User: The target is the serine-protein kinase RsbW from Mycobacteriales.

Target sequence: MATLFGGDDSRTDSSISTAGARMEELLFTDEPADADRASELRRELGDWLNELGVDPDRAYDVVLATYEAIANSVEHAYRDHTDRGTLDIRVLCGAQGRIDVKVTDRGDWATRNSDPNRGRGVPLMRALADTAAVTSDQNGTTVHMIWDAIGTS

Starting minibinder: QINIIYYSTFGGFELEISIDEEYLSLILKYGDNELKFSLFPKNIDSKKEEILDKIEIFFSENRVDPDIGDLAIARVETFFRVAEKALRKSQ

Predicted starting complex, target first:
């Protein structure tokens, strides 16, 4: 039985077919940047990767790196005592275990309150993912991470 | 070579972790209470469960929100994972 799991309004699970290539998508939109939701998102991502049969070591790295990106937004929301930001998370799982993750933050605090010694998970993400890029501007921060398909290395 | 210094303040505690080829150092503070570890990265496998258990006890004793504590624990797990992967490359 194929079931799309939309357990709440913020989550969408879908299958995407483009040019004969099937990709699975997990999407969370307008998630609050707080610690209890972050814990739920970590669990849901891990369960989703497991259901897709992703290699456990790869899934562990994906979950840890994604959670680190989420934690940066949670930490900055606490530090600034401003309105709580929101997060979008998009995960694509493609052929042979290729995984693409984008975490987009809509708060205005990422660039103004940067401390070189605080809230910096970019080296960790770069150590866990094959590619990791962080882009920040006044509209928000996007973290983009890629795990290459197995067999390309 | 990994030289990662991480410093975080949220949920009422401070967490500082550094990892390099020589040692992993972890300092966790909450109010007047402090927990410190130093170990060589090659000892991570034998020590990590003990360290994570002590961190959980530390959070429980200080009544840290479990969701906040989980974020901090995951960061420590990430540093352990990164250090383990770095050791495998050097072998």
């Amino acid at each position: 039985m194929a079931t799309l799991f939309g357990g709440d309004d913020s989550r969408t699970d879908s299958s995407i077919s483009t040019a004969g290539a099937r990709m699975e998508e997990l999407l969370f939109t307008d998630e609050p940047a707080d610690a209890d939701r972050a814990s739920e998102l970590r669990r849901e991502l891990g369960d989703w990767l497991n259901e897709l049969g992703v290699d456990p070591d790869r899934a562990y790295d994906v979950v840890l790196a994604t959670y680190e990106a989420i934690a940066n937004s949670v930490e900055h929301a606490y530090r600034d005592h401003t309105d709580r930001g929101t997060l979008d998370i998009r995960v694509l799982c493609g052929a042979q275990g290729r995984i693409d993750v984008k975490v987009t933050d809509r708060g205005d605090w990422a660039t103004r309150n940067s401390d070189p010694n605080r809230g910096r998970g970019v080296p960790l993400m770069r150590a866990l993912a094959d590619t990791a890029a962080v882009t920040s501007d006044q509209n928000g921060t996007t973290v983009h991470m890629i795990w290459d398909a197995i067999g390309t290395s | 070579q990994i030289n990662i210094i991480y410093y975080s303040t949220f949920g009422g505690f401070e967490l500082e972790i550094s990892i390099d080829e020589e040692y992993l150092s972890l300092i966790l503070k909450y109010g007047d209470n402090e927990l410190k570890f130093s170990l060589f990265p090659k000892n991570i496998d034998s020590k990590k469960e003990e360290i994570l258990d002590k961190i959980e006890i530390f959070f429980s004793e200080n009544r840290v929100d479990p969701d906040i504590g989980d974020l901090a624990i995951a960061r420590v797990e990430t540093f352990f994972r990164v250090a383990e992967k770095a050791l495998r490359k050097s072998q």

Expert: All structures and outcomes here are computed predictions, and none is a measurement of binding.

User: Does Y6F/R75M reduce binding to the target?

Expert: Yes, predicted binding drops sharply. In the starting design, our first template, Y6 hydrogen-bonds to the target's E75, and R75 forms salt bridges with the target's E68 and E75. The replacements remove a hydroxyl and a positive charge, probably leaving these acids without partners, and the mutant cannot be placed reliably on the target.

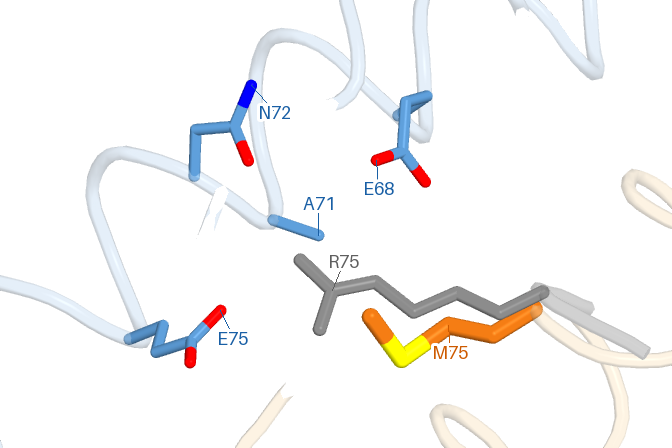
R75M, overlaid on the template's pose near target E68, A71, N72 and E75, with the old side chain gray, the new one orange and target residues blue. These views use one predicted model apiece and draw its polar contacts as dashes; the text follows the consensus of the predictions, so the two can differ.

User: Does Y6S/F10L impair binding?

Expert: No, predicted binding is left about intact, and the template stays. S6 loses the hydrogen bond to the target's E75, while the smaller L10 still rests against that residue but leaves the target's Y78. Neither aromatic ring seems essential, which casts suspicion on R75M in the previous mutant.

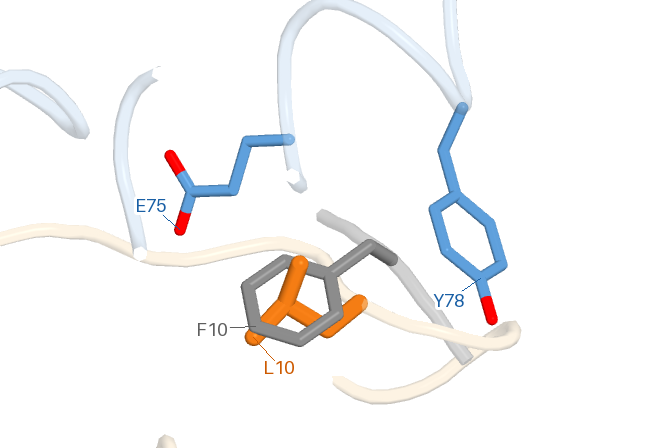
F10L beside target E75 and Y78.

User: Tighter or looser binding after F10W/K85L?

Expert: Neither, really, in the prediction, so the template stands. W10 keeps only the contact with the target's Y78, and L85 trades a salt bridge with the target's D61 for a faint brush with A127 and L128. The binder's Y6 gains contacts with target G121 and L124, which may compensate.

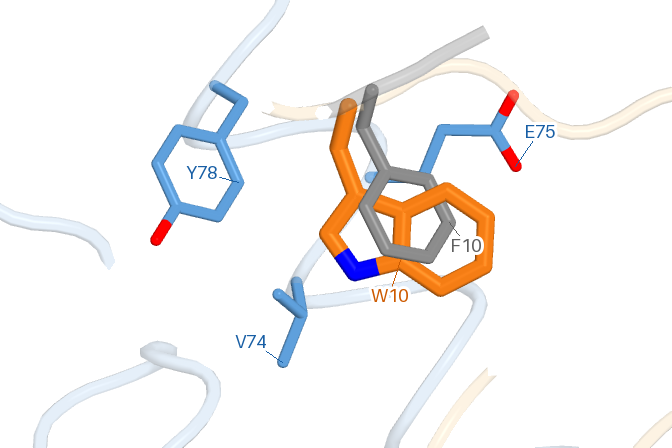
F10W beside target V74, E75 and Y78.

User: Does R81L/V82L reduce binding?

Expert: Yes, heavily in the prediction, which yields no dependable complex. R81, on the binder's second helix, bridges to the target's D61, hydrogen-bonds to the backbone of D57 and lies along Y60 and L64. Leucine cannot supply those polar bonds. It may also crowd target A127 and L128, where V82 sat, so either replacement could be responsible.

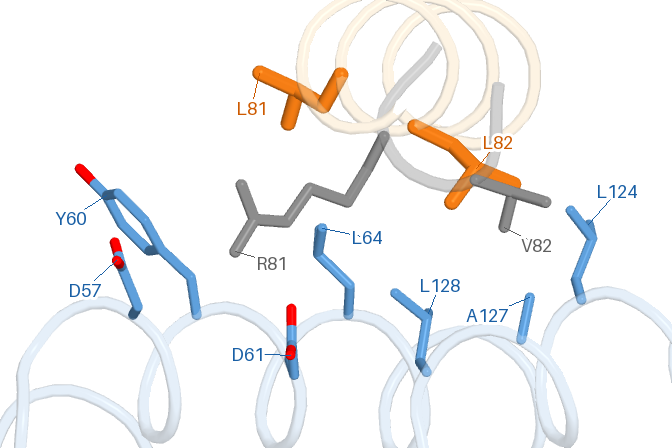
R81L/V82L among target D57, Y60, D61, L64, L124, A127 and L128.

User: Does S8Y/D67A impair binding?

Expert: No, it improves predicted binding and becomes the template. On the first strand, S8 only grazed the target's E75, whereas Y8 hydrogen-bonds to it and reaches G119. On the second helix, A67 gives up a hydrogen bond to the target's S39 but stays against A35 and D36, plausibly relieving repulsion between two aspartates. Either change could contribute.

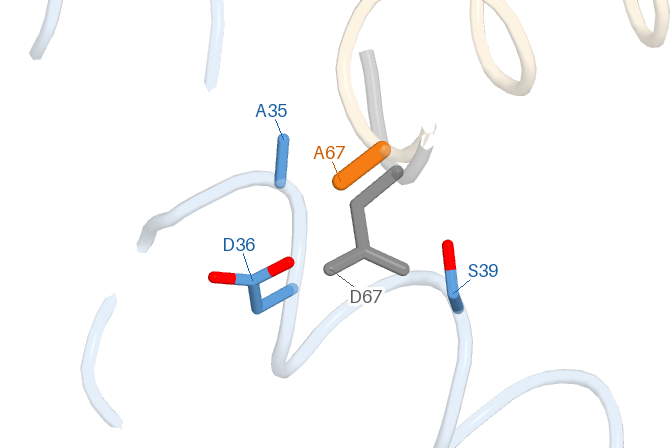
D67A beside target A35, D36 and S39.

User: Tighter or looser after L71F/R75L?

Expert: Much looser, as modelled. F71 keeps leucine's contacts with the target's A35, Y67, A71 and V74 and adds A38. L75 still touches the target's E68, but loses the salt bridges to E68 and E75 and a hydrogen bond to N72. A nonpolar side chain probably suits this acidic patch poorly, though the larger ring could also hurt.

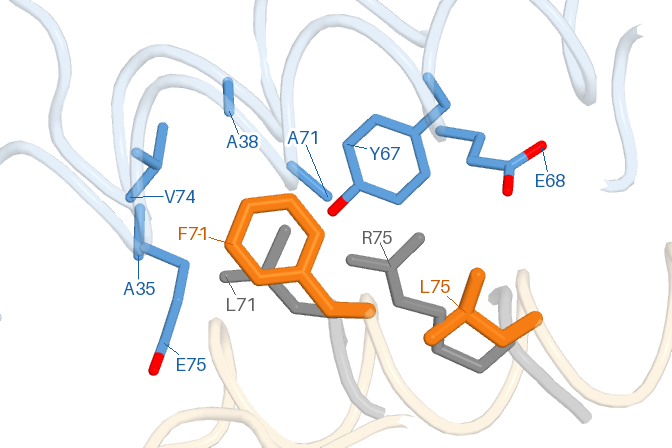
L71F/R75L among target A35, A38, Y67, E68, A71, V74 and E75.

User: Does F10Q/R81S reduce binding?

Expert: Yes, by a large predicted margin. Q10 retains the target's Y78 but lets go of V74 and E75. S81 is too short for arginine's salt bridges to target D57 and D61, and only skims Y60 and L64. Since position 10 has tolerated other replacements, losing R81 is the likelier cause.

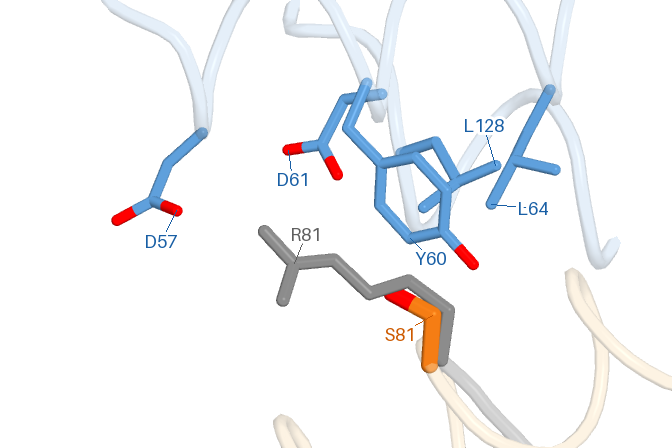
R81S near target D57, Y60, D61, L64 and L128.

User: Does A67E/V82A impair binding?

Expert: Yes, binding is predicted to be impaired. E67 puts a negative charge back beside the target's D36. V82 touched the target's L124, A127 and L128, while A82 reaches only L124. Repulsion and a less well filled hydrophobic patch are both plausible costs.

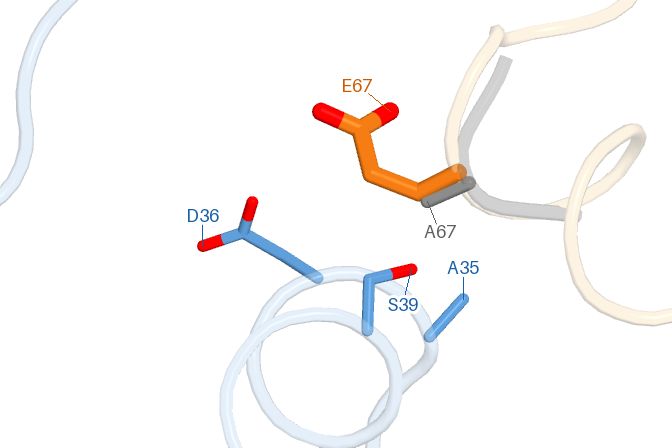
A67E beside target A35, D36 and S39.

User: Tighter or looser after A67H/E77W?

Expert: Looser, in the prediction. H67 keeps alanine's contacts and adds a hydrogen bond to the target's D36. E77 had a salt bridge with the target's R42, a hydrogen bond to Y60 and contact with L64, whereas W77 merely grazes Y60. Those losses, or the extra bulk at 67, may outweigh the new bond.

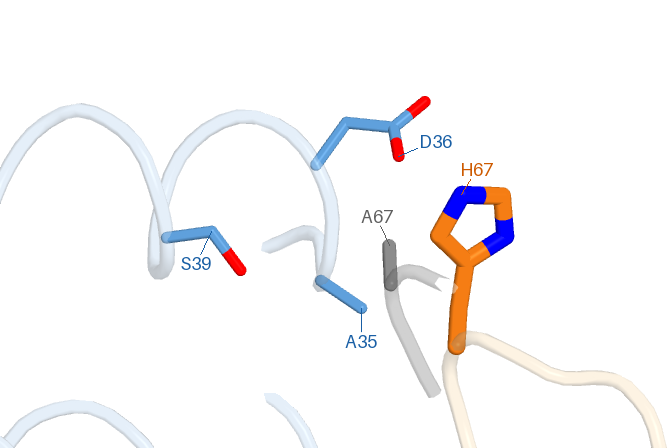
A67H beside target A35, D36 and S39.

User: Does R81I/V82W reduce binding?

Expert: Yes, predicted binding falls steeply, with no trustworthy placement of the binder. Isoleucine cannot pair with the target's D57 and D61 as R81 does, and tryptophan may be too big for valine's spot against target L124, A127 and L128.

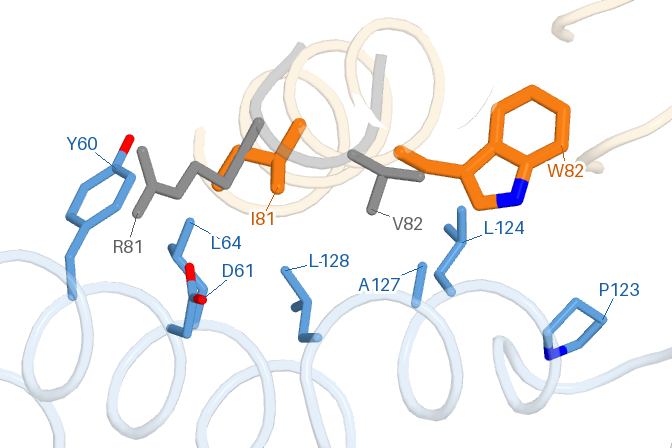
R81I/V82W among target Y60, D61, L64, P123, L124, A127 and L128.

User: Does T9H/K85D impair binding?

Expert: Yes, severely, according to the prediction. In the binder's loop, H9 loses threonine's backbone hydrogen bond to the target's R79. D85 loses the salt bridge to the target's D61 and makes no lasting contact. Leucine was tolerated at 85, so an acid near D61, or the loop change, probably matters more than the missing bridge.

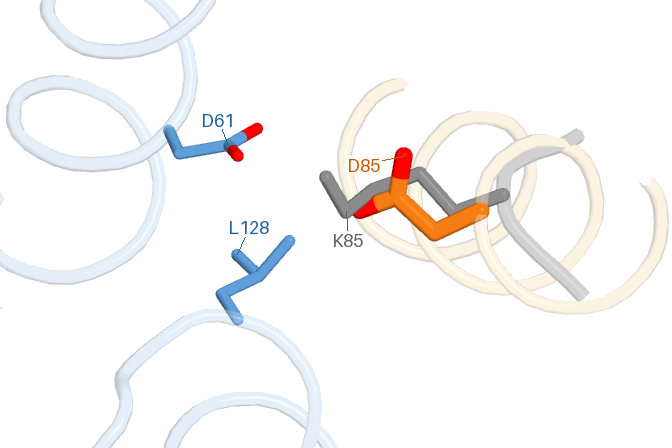
K85D near target D61 and L128.

User: Tighter or looser after L71N/R75Q?

Expert: Far looser, as computed. Of leucine's four nonpolar neighbors on the target, N71 keeps only Y67. Q75 hydrogen-bonds to the target's E68 but, being neutral, forms neither of arginine's salt bridges. Polarity alone may not suffice at 75, although the lost packing at 71 could be as costly.

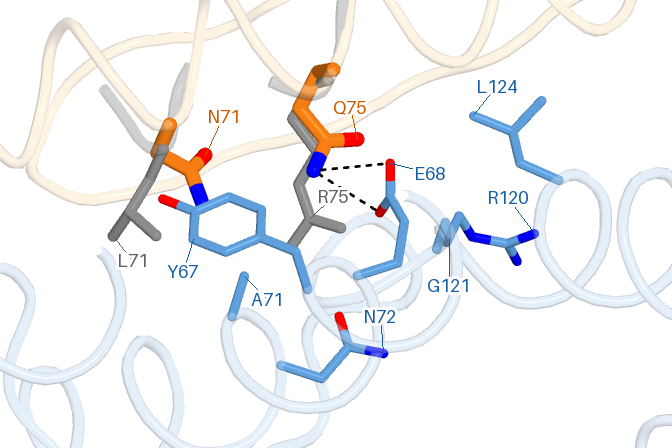
L71N/R75Q among target Y67, E68, A71, N72, R120, G121 and L124.

User: Does Y8S/R75K reduce binding?

Expert: No, it increases predicted binding, and this mutant is the new template. The restored S8 hydrogen-bonds to the target's E75, as tyrosine did. K75 keeps the salt bridge to the target's E68 while dropping the bonds to E75 and N72. Fewer contacts do not explain the gain, but the result suggests that a positive charge facing E68 is what counts, and that Y8 is dispensable.

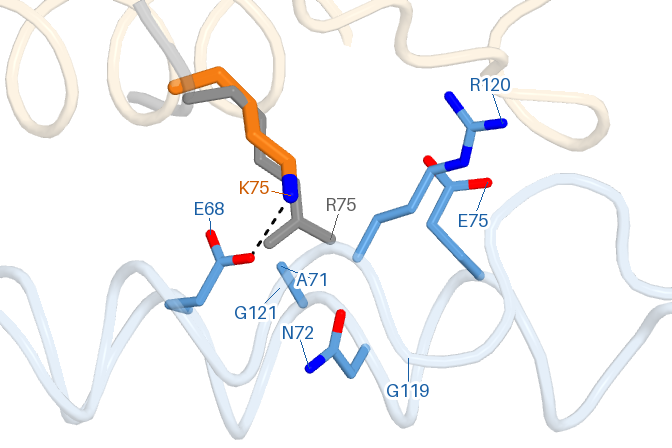
R75K among target E68, A71, N72, E75, G119, R120 and G121.

User: Does Y7T/A67N impair binding?

Expert: Yes, predicted binding suffers. Y7 lay against the target's P116 and made backbone hydrogen bonds to R79 and N117, all of which T7 loses. N67 gains hydrogen bonds to the target's D36 and S39, but the binder's D70 loses its own to S39, so the net benefit there may be small.

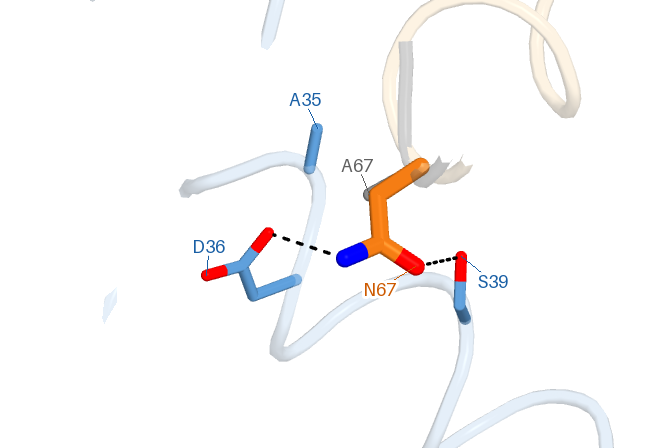
A67N beside target A35, D36 and S39.

User: Tighter or looser after T9E/A74Q?

Expert: Looser, as modelled. E9 gains a backbone hydrogen bond to the target's R79. Q74 keeps alanine's contact with the target's Y67 and hydrogen-bonds to R42. Meanwhile the binder's E77 loses its salt bridge to R42, and D70 its bond to target S39. With gains and losses mixed, the contacts give no clear cause.

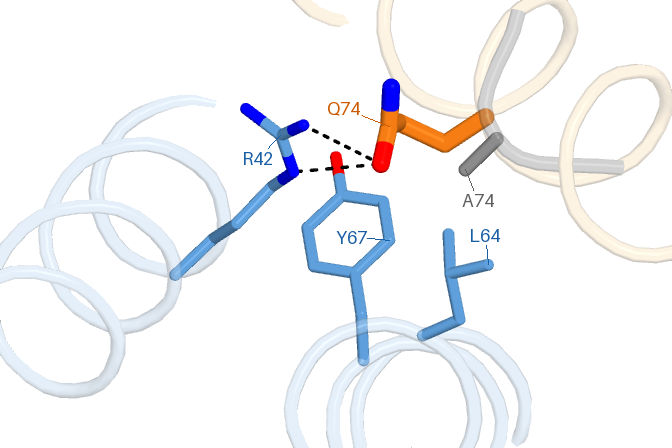
A74Q beside target R42, L64 and Y67.

User: Does F10L/A74M reduce binding?

Expert: No, predicted binding rises, and the mutant takes over as template. L10 keeps the target's V74 and adds contact and a backbone hydrogen bond with E75. M74 extends beyond alanine's reach to lie against both R42 and Y67 of the target, though the binder's E77 again loses its bridge to R42. A flexible nonpolar chain plausibly suits that surface, but neither replacement is tested alone.

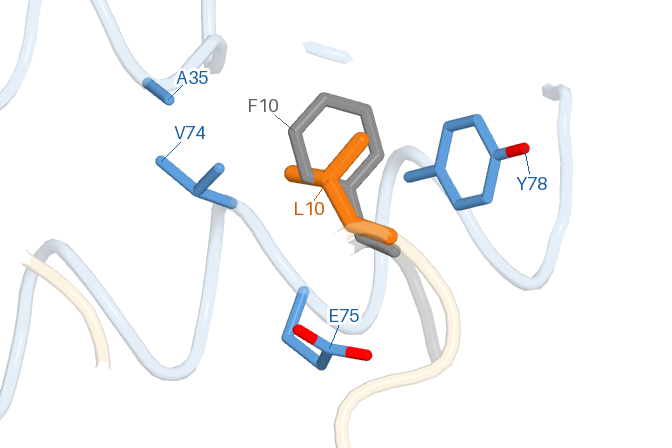
F10L among target A35, V74, E75 and Y78.

User: Does A67N/A72M impair binding?

Expert: Yes, greatly, in the prediction. N67 touches the target's A35 and D36 just as alanine did, and position 72 stays out of the interface. The binder's Y6 shifts from target E75 to E68, and its I4 leaves target L124. Methionine might disturb the binder's own packing, but the direct contacts do not account for so large a drop.

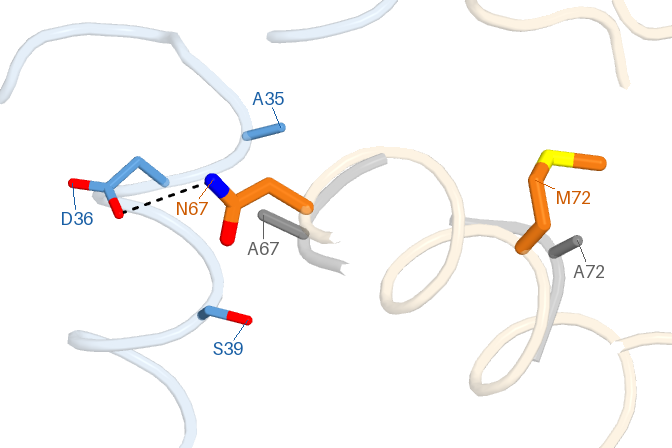
A67N/A72M, with target A35, D36 and S39.

User: Tighter or looser after T9E/L71H?

Expert: Looser, by prediction. E9 keeps the backbone hydrogen bond to the target's E75 and gains Y78 and R79, but sets one acid near another. H71 still touches the target's A71 yet loses a backbone hydrogen bond to Y67, and the binder's Y6 lets go of target E75. Repulsion and a poorer fit at 71 may both contribute.

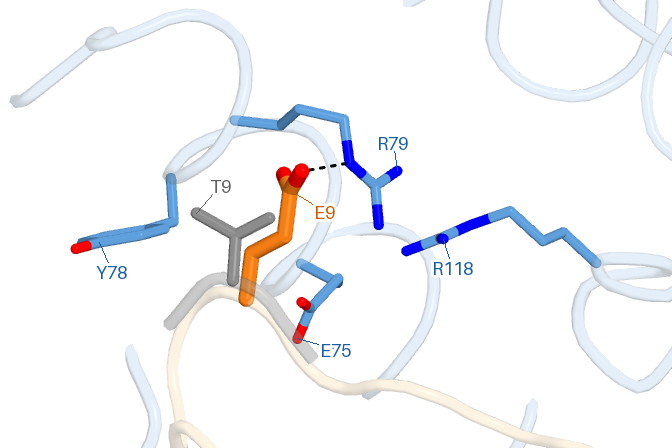
T9E among target E75, Y78, R79 and R118.

User: Which design is best overall?

Expert: The template carrying F10L/D67A/A74M/R75K. It has a confidently modelled interface and is predicted to bind far better than the start.

Its sequence: QINIIYYSTLGGFELEISIDEEYLSLILKYGDNELKFSLFPKNIDSKKEEILDKIEIFFSENRVDPAIGDLAIMKVETFFRVAEKALRKSQ

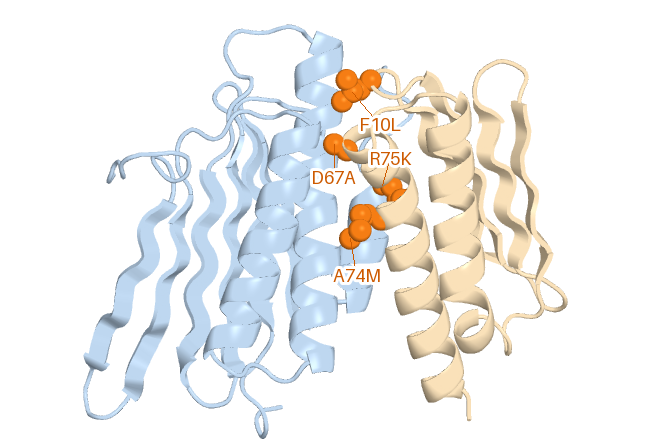
The final complex, with the target pale blue, the binder pale orange and side chains that differ from the start as orange spheres.

User: What does this target want from a binder?

Expert: The predictions favor a helix that offers positive charges to the target's acids, with nonpolar side chains between them. The strongest cases are binder R81, facing target D57 and D61, and lysine or arginine at 75, facing target E68. Every mutant that removes either charge fares much worse, though each carries a second replacement.

They also favor alanine at binder 67 against target A35 and D36, leucine at 71 against target A71, methionine at 74 across target R42 and Y67, and valine at 82 against target L124, A127 and L128. Binder E77 supplies a hydrogen bond to target Y60. The first strand and its loop add hydrogen bonds to target E75 and N117, several through the backbone, with Y7 and T9 best kept and leucine suiting position 10.

The things to avoid appear to be acids at binder 9, 67 and 85, which lie near the target's own acids, polar residues at 71, and a change of size at 82. Extra hydrogen bonds are no guarantee either, since several mutants gain them and are still predicted to bind more weakly.